Engineer: The target is acyl-coenzyme A thioesterase THEM4 from Hydra vulgaris: MERLDIPDDSWSKKAKESNALLENFAQLNNWEKHDLVKQTGDIRTYGRCGNEKIFYGALFYSIHEQRAKGSITYGPWSSNGTNYVHGGAIATHHDSIAGTLVTKLFGPCVTAYLNINYKSPMSVGSTFLYECDVKKVEGRKIFVENKIFSFEHEQVVGDASALFVMLKKDLL

The starting antibody Fv is: VH: QVQLVQSGAEVKKPGASVKVSCKASGYTFLLSQIHWVRQAPGQGLEWMGYIIPLVGSTKYNEKFKGKATMTSDTSASTAYMELSSLRSDDTAVYYCARKDIFSNDQPEYWGQGTTVTVSS VL: DIVMTQSPSTLSASVGDRVTITCKASQSIFNFLAWYQQKPGKAPKLLISDATSLQSGVPSRFSGSGSGTEFTLTISSLQPDDFATYFCQQKGSDPRTFGQGTKLEIK

In silico complex, binder last:
């Protein structure tokens, strides 16, 4: 199965560098890597159109800190018809990364809402850093906040807040 | 607490070279961008470039390619900038500045500056 | 290179005044702009990142606004500690460039 999180010759120089920094951070802090494997029919892991990756990058998480950090590079098929990433692709990754973290922490969950702020345009081909934090847990409700940082500009380019709800055992 | 401590003032003749150091204390040097900025007497600020010490990658302002060489020693938590073929118009205060790549607050720390004077 | 033009070059004001410093970029830099304060003999201090985001420990009387090519730093009620030189810096394109500075002087 294709891996979207293992550097190869198709990765940009900045994407490889961002990954090396994240691997070093994870080693220093005893964070774990989430394996990003392309799965047919799963929008969260859609990986190619033709020979082009739709996106690639890596995700690291900590159960103890209830946090995740990662990188993402968007390919041309994530475009909004210009040189910029489509807002829907950005939304999909906000939901996917947050959903991955909360599932690791609490088991199966569903998204109840996702609120996204698009603060700056995100260029196709650029590499972004990503953070996801669990902020509050109230019963079955898990409140999460995300930020996307421009690696190149060292600035926050977007954020999100989300509510995930734990699935009850008898609904699985 | 994060500090950046730069080497002391230098007086040089035209044609010489100088190497300015910027020593970081604390955890943050490992996952940093270290920028170099100069300020000529009575002038504004001029960005020279940065180095990412962990991976050794650099970005230079084209104006300073061939003039400046940025390096680092990760084991010593120290960044260096060497200026070659000094001219009188290289007289300036040279600052290092550090930015943490992974901090939500993205604090920015500056060294105290190193005065380089080039005179005959 | 993106040219950053600040205005005014010098601004005289009194404690308690509301002051505004502007910065114009020669092409769009979206919100990739920072504001710095520099006092004589000291390194610059970052006040605002991302055009509007106030840095930790910076008083709330400082605020930033704008996007694209025009940006503003506002001090809502000037204090004695605010007399300094202010620089904008763009991070939208390399080389990163600074404005020429605005010297804020006591009236």
């Amino acid at each position: 199965m294709e891996r979207l999180d293992i550097p190869d010759d198709s990765w940009s120089k900045k994407a490889k560098e961002s990954n090396a920094l994240l691997e070093n951070f994870a080693q220093l802090n005893n964070w774990e890597k989430h394996d990003l494997v392309k799965q047919t029919g799963d929008i969260r892991t859609y990986g190619r159109c033709g020979n082009e990756k739709i996106f690639y990058g890596a995700l690291f998480y900590s159960i103890h800190e209830q946090r995740a950090k990662g990188s993402i590079t968007y390919g041309p098929w994530s475009s909004n018809g210009t040189n910029y990433v489509h807002g829907g692709a950005i939304a999909t990754h906000h939901d996917s990364i947050a959903g991955t973290l909360v599932t690791k922490l609490f088991g199966p969950c569903v998204t109840a809402y996702l609120n996204i702020n698009y603060k700056s345009p995100m260029s196709v081909g650029s590499t972004f850093l990503y953070e996801c934090d669990v902020k509050k847990v109230e019963g079955r409700k898990i409140f999460v906040e995300n930020k996307i940082f421009s690696f190149e500009h060292e600035q926050v380019v977007g954020d999100a807040s989300a509510l995930f709800v734990m699935l009850k055992k008898d609904l699985l | 607490q994060v500090q950046l401590v730069q080497s002391g003032a230098e007086v040089k003749k035209p044609g010489a070279s100088v190497k300015v150091s910027c020593k970081a204390s604390g955890y943050t040097f490992l996952l940093s961008q270290i920028h170099w900025v100069r300020q000529a007497p009575g002038q504004g600020l001029e960005w020279m470039g940065y180095i990412i010490p962990l991976v050794g990658s650099t970005k230079y302002n084209e104006k300073f390619k061939g003039k400046a060489t940025m390096t680092s020693d990760t084991s010593a938590s120290t960044a260096y900038m060497e200026l070659s073929s000094l001219r009188s118009d290289d007289t300036a205060v040279y600052y290092c500045a550090r930015k943490d790549i992974f901090s939500n607050d993205q604090p920015e720390y500056w060294g105290q500056g190193t005065t380089v004077t080039v005179s005959s | 290179d993106i040219v950053m033009t600040q205005s005014p070059s010098t601004l005289s004001a009194s404690v308690g005044d509301r002051v505004t410093i502007t910065c114009k970029a020669s092409q769009s830099i979206f919100n990739f702009l920072a504001w710095y304060q520099q006092k004589p003999g000291k390194a610059p201090k970052l006040l605002i990142s991302d055009a509007t985001s106030l840095q930790s420990g910076v008083p709330s009387r400082f605020s930033g606004s704008g996007s694209g090519t025009e940006f503003t730093l506002t001090i809502s009620s000037l204090q004695p500690d605010d007399f300094a030189t202010y620089f904008c810096q763009q991070k939208g394109s390399d080389p990163r460039t600074f404005g020429q500075g605005t010297k804020l002087e006591i009236k």

Analyst: The structures and binding effects discussed here, however plausible, are computed rather than measured.

Engineer: Numbering sequentially along the binder's heavy (H:) and light (L:) chains, what are H:p.Leu30Thr and H:p.Asn104Arg likely to do to binding?

Analyst: Likely enhance it, so this mutant becomes the baseline. H:Thr30, like the leucine, only grazes the target. H:Asn104 was also marginal, but H:Arg104 lies against target Phe149 and hydrogen-bonds to the Glu154 backbone. Its longer reach may explain the gain, though neither swap is tested alone.

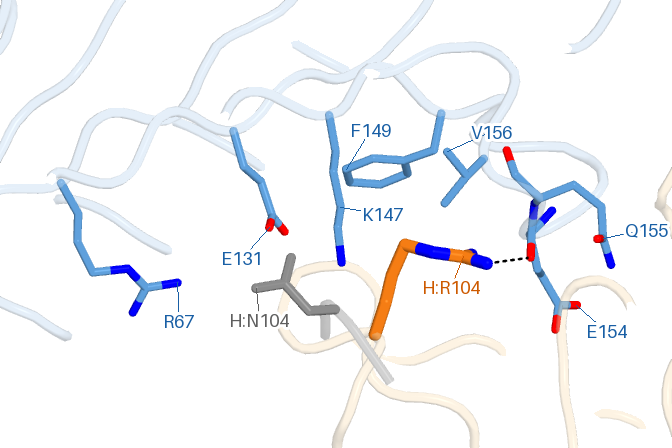
H:p.Asn104Arg near target Glu131, Phe149 and Glu154, with the old side chain gray, the new one orange and target residues blue. Throughout, dashed lines are the polar contacts of just the one model drawn; the discussion ignores those that don't recur across predictions.

Engineer: Do H:p.Val55Arg and L:p.Asp94Ser hurt binding?

Analyst: No, predicted binding is essentially unchanged, and the baseline stays. H:Arg55 trades valine's packing against target Glu17 for a hydrogen bond to the Lys16 backbone. L:Ser94 gives up only a faint touch on target His153.

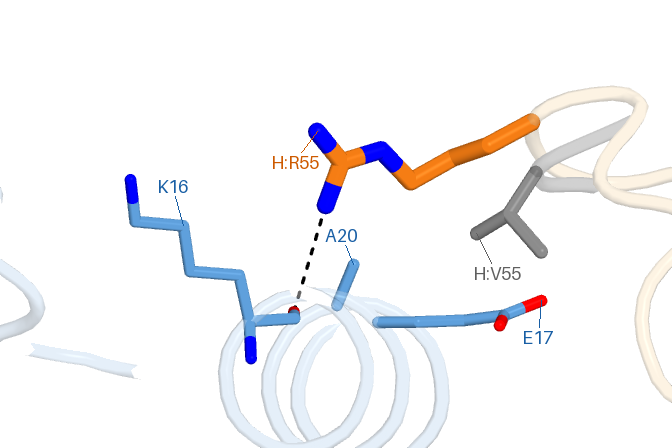
H:p.Val55Arg beside target Lys16, Glu17 and Ala20.

Engineer: Are H:p.Leu31Tyr and H:p.Phe102Arg deleterious to binding?

Analyst: Yes, they are predicted to be deleterious, so both are dropped. H:Leu31 and H:Phe102 both covered target Leu21 and Phe25, and the phenylalanine also reached Leu22 and Lys69. Neither replacement holds a stable contact, and the binder sits differently. This greasy patch probably dislikes the added charge or polar bulk.

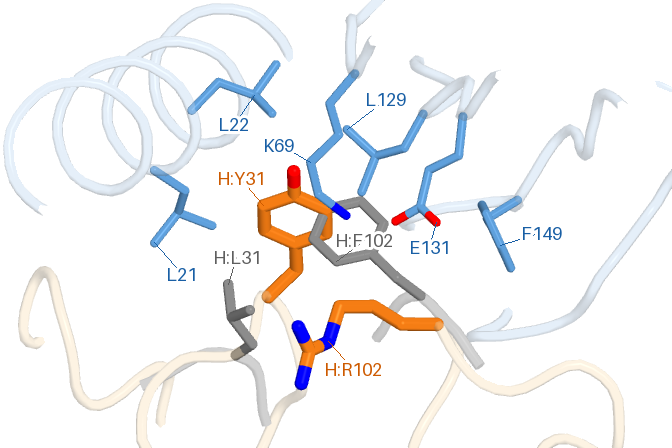
H:p.Phe102Arg and H:p.Leu31Tyr, with the old binder overlaid on the new pose and target Leu21, Leu22 and Lys69 drawn.

Engineer: Do H:p.Gln33Ile and H:p.Phe102Val reduce affinity?

Analyst: No, they raise predicted affinity, and both join the baseline. H:Gln33 hydrogen-bonded to the target's Phe151 backbone, whereas H:Ile33 rests against Glu154. H:Val102 keeps target Leu21 and Phe25 while releasing Leu22 and Lys69, so an aromatic ring seems unnecessary there. H:Asp105 also gains a salt bridge to target Arg67.

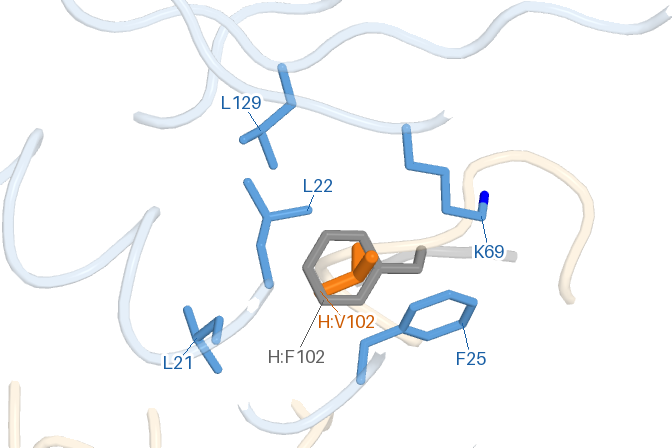
H:p.Phe102Val among target Leu21, Leu22, Phe25 and Lys69.

Engineer: Do H:p.Ile33Lys and L:p.Phe30Ser give the target a stronger partner than the baseline?

Analyst: No, an equivalent one by prediction, so neither is kept. H:Lys33 retains the packing on target Glu154, adding a salt bridge to it and hydrogen bonds to the Phe151 and Glu152 backbones. L:Ser30 exchanges packing on target Pro121 for a hydrogen bond to Ser120. The cost of stripping water from these polar groups may cancel the gains.

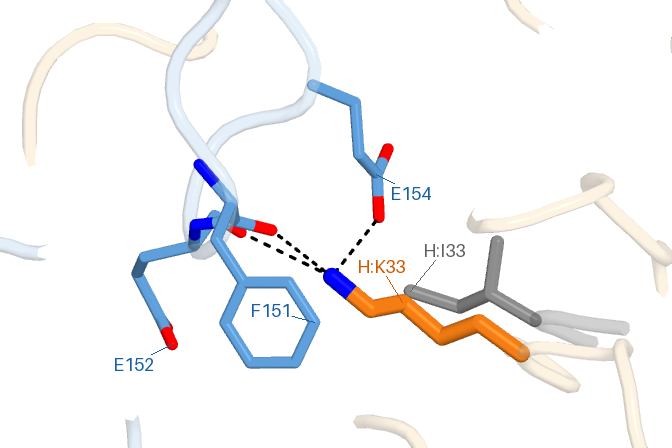
H:p.Ile33Lys with target Phe151, Glu152 and Glu154.

Engineer: What are H:p.Ser57Gly and L:p.Phe30Asn likely to do to binding?

Analyst: Likely diminish it, so the baseline stands. Local contacts hardly explain why: H:Gly57 still skims target Glu17, and L:Asn30 still meets target Pro121. Elsewhere, H:Ile33 and H:Asp105 lose target Glu154 and Arg67, so the effect may be indirect.

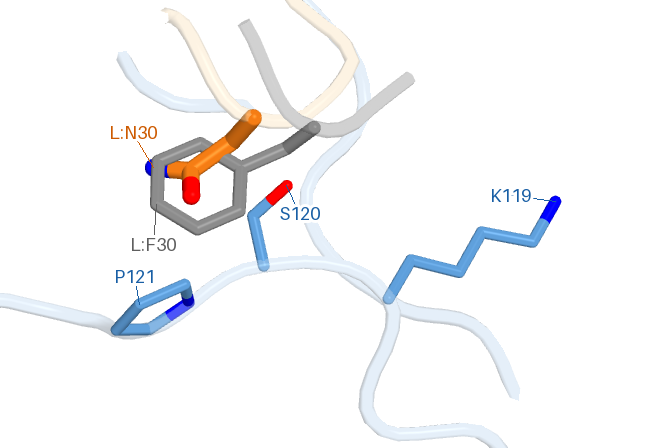
L:p.Phe30Asn beside target Lys119, Ser120 and Pro121.

Engineer: Do H:p.Leu54Asn and L:p.Phe32His hurt binding?

Analyst: Yes, they hurt modelled binding and are discarded. H:Leu54 covered target Ala20, Leu21 and Asn24, while asparagine keeps only the Leu21 packing and hydrogen-bonds to Asn24. L:His32 adds a hydrogen bond to target Ser120 but loses Val157. The new bonds apparently do not repay the lost nonpolar contact.

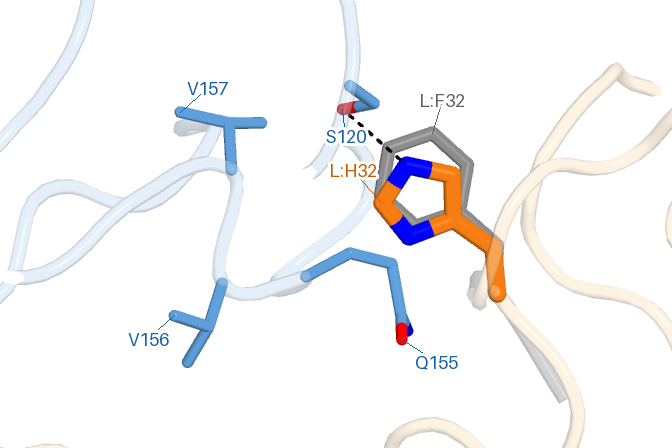
L:p.Phe32His near target Ser120, Gln155 and Val157.

Engineer: Are H:p.Ser57Arg and L:p.Arg96Lys deleterious?

Analyst: No, the mutant is predicted to be neutral, and the baseline remains. Where serine only brushed target Glu17, H:Arg57 forms a salt bridge, though close to the positive Lys14. L:Lys96 loses arginine's salt bridge to target Glu154 and its hydrogen bond to the Glu152 backbone. Gains and losses may balance.

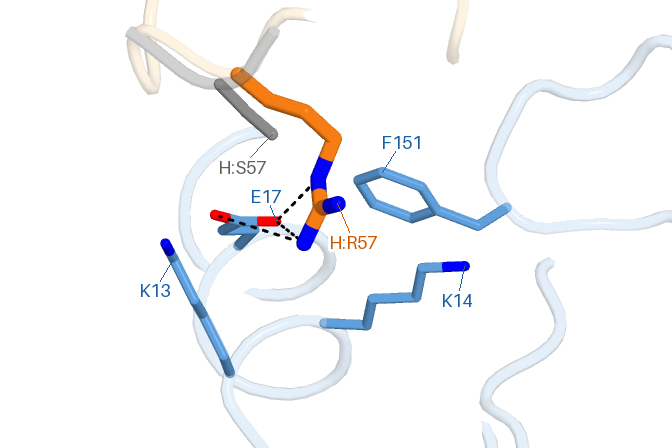
H:p.Ser57Arg with target Lys13, Lys14 and Glu17.

Engineer: Do L:p.Gly92Pro and L:p.Asp94Pro reduce affinity?

Analyst: Yes, predicted affinity falls sharply, so neither is kept. L:Pro92 actually engages target His153 more than glycine did, and L:Pro94 grazes target Glu152 where aspartate had no lasting contact. That doesn't explain the drop. Two rigid prolines may strain the loop, and H:Ile33 and H:Asp105 again lose their target partners.

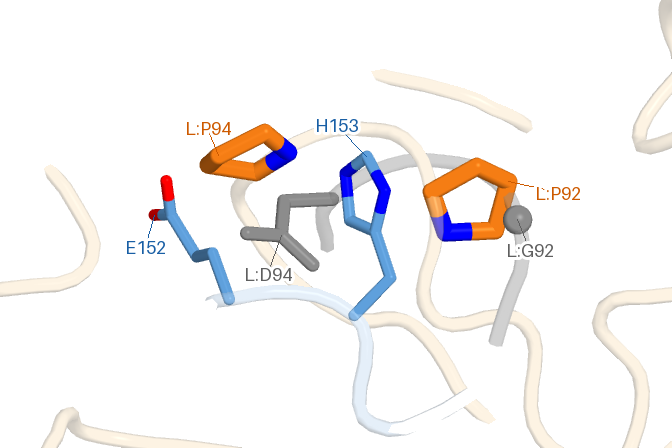
L:p.Gly92Pro and L:p.Asp94Pro beside target Glu152 and His153.

Engineer: Would H:p.Ser57Asp and L:p.Phe30Trp make a stronger partner?

Analyst: No, an equivalent one is expected, leaving the baseline in place. Unlike serine, H:Asp57 forms salt bridges with target Lys13 and Lys14, but it sits against the negative Glu17. This mixed-charge patch seems to offer neither charge a clear advantage. L:Trp30 keeps target Pro121 and adds Ser120.

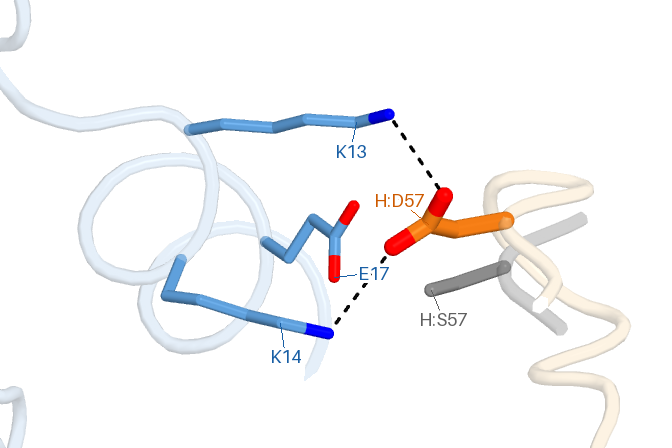
H:p.Ser57Asp with target Lys13, Lys14 and Glu17.

Engineer: What are H:p.Leu54Met and L:p.Arg96Gly likely to do?

Analyst: Likely diminish binding greatly, so both are dropped. H:Met54 keeps target Asn24 but loses Ala20 and Leu21. L:Gly96 forfeits target Glu152 and Glu154, and H:His35 also loses its bond to that Glu154. L:Lys96 shed the same arginine contacts in a neutral mutant, so lost helix packing or glycine's flexibility may matter more.

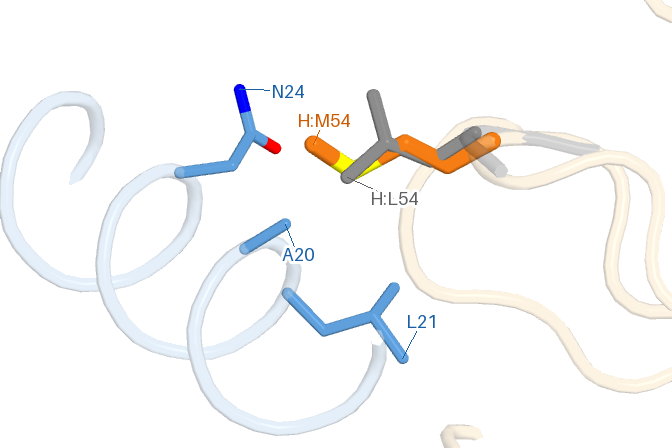
H:p.Leu54Met near target Ala20, Leu21 and Asn24.

Engineer: Do H:p.Ile52Pro and L:p.Phe30Asn hurt binding?

Analyst: Yes, computed binding suffers, and the baseline holds. H:Pro52 loses isoleucine's contact with target Leu21, while L:Asn30 leaves target Pro121 and merely brushes Ser120. H:Ile33 and H:Lys99 also let go of target Glu154. Both mutants carrying L:Asn30 fare worse, though neither isolates it.

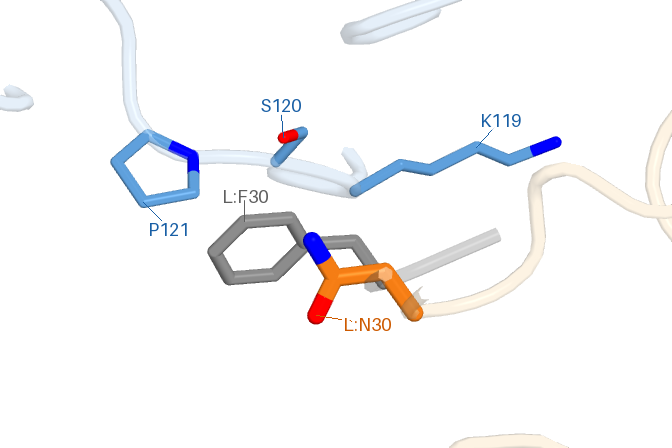
L:p.Phe30Asn with target Lys119, Ser120 and Pro121.

Engineer: Are H:p.His35Lys and H:p.Ile101Lys deleterious?

Analyst: No, they are predicted to be neutral, and neither is carried forward. H:Lys35 loses histidine's hydrogen bond to target Glu154. H:Lys101 leaves target Leu21, keeps Phe151 and gains a salt bridge to Glu154 as H:Lys99 loses its own. The glutamate seems simply to change partners.

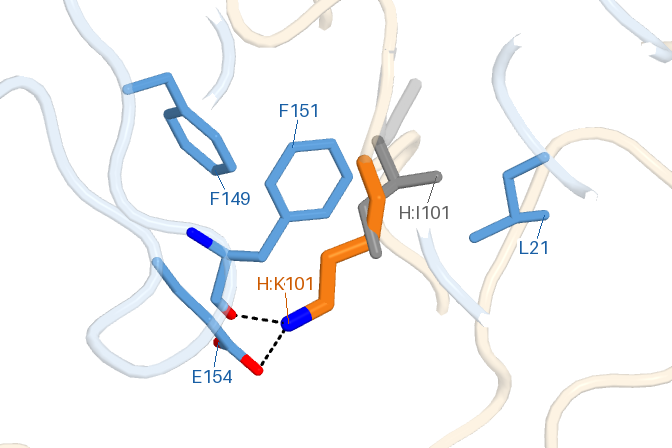
H:p.Ile101Lys among target Leu21, Phe151 and Glu154.

Engineer: Do H:p.Lys99Arg and H:p.Ile101Leu reduce affinity?

Analyst: No, they raise predicted affinity, making this mutant the baseline. H:Arg99 replaces lysine's salt bridge to target Glu154 with a hydrogen bond to its backbone. H:Leu101 keeps target Leu21 and Phe151 and also presses against Glu154. A closer fit may be responsible, although the two swaps cannot be separated. The bridge from H:Asp105 to target Arg67 disappears, so it looks dispensable.

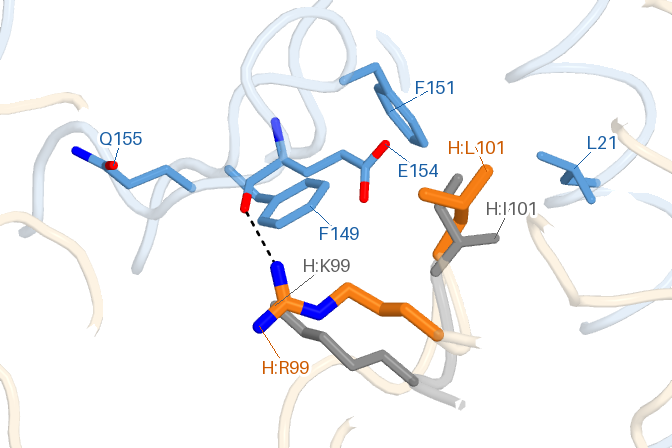
H:p.Ile101Leu and H:p.Lys99Arg among target Leu21, Phe151 and Glu154.

Engineer: Which design is best overall?

Analyst: The one combining H:p.Leu30Thr, H:p.Gln33Ile, H:p.Lys99Arg, H:p.Ile101Leu, H:p.Phe102Val and H:p.Asn104Arg. It has a confidently modelled interface and is predicted to bind far better than the start: VH: QVQLVQSGAEVKKPGASVKVSCKASGYTFTLSIIHWVRQAPGQGLEWMGYIIPLVGSTKYNEKFKGKATMTSDTSASTAYMELSSLRSDDTAVYYCARRDLVSRDQPEYWGQGTTVTVSS VL: DIVMTQSPSTLSASVGDRVTITCKASQSIFNFLAWYQQKPGKAPKLLISDATSLQSGVPSRFSGSGSGTEFTLTISSLQPDDFATYFCQQKGSDPRTFGQGTKLEIK

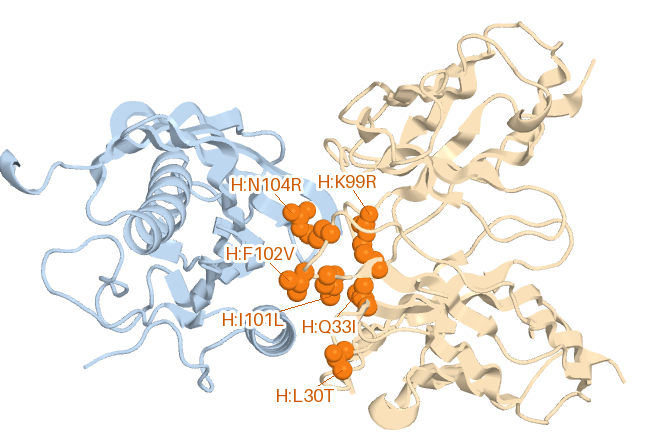
The whole final complex, with the target pale blue, the binder pale orange and side chains that differ from the start as orange spheres.

Engineer: What does this target want from a binder?

Analyst: The predictions favor aliphatic side chains over the target's helical patch around Leu21 and Phe25, supplied by H:Leu31, H:Ile52, H:Leu54, H:Leu101 and H:Val102. Around target Glu154, they favor packing from H:Ile33 alongside polar bonds from H:His35, H:Arg99 and L:Arg96. The long, positive H:Arg104 suits target Glu131 and Phe149, while the aromatic L:Phe32 spans target Ser120, Gln155 and Val157.

Because the swaps come in pairs, the cautions are tentative. The predictions disfavor polar or charged replacements for H:Leu31, H:Leu54 and H:Val102, methionine for H:Leu54, asparagine for L:Phe30 and histidine for L:Phe32. Every mutant introducing proline or glycine into a binding loop fares worse, and extra salt bridges alone do not reliably improve predicted binding.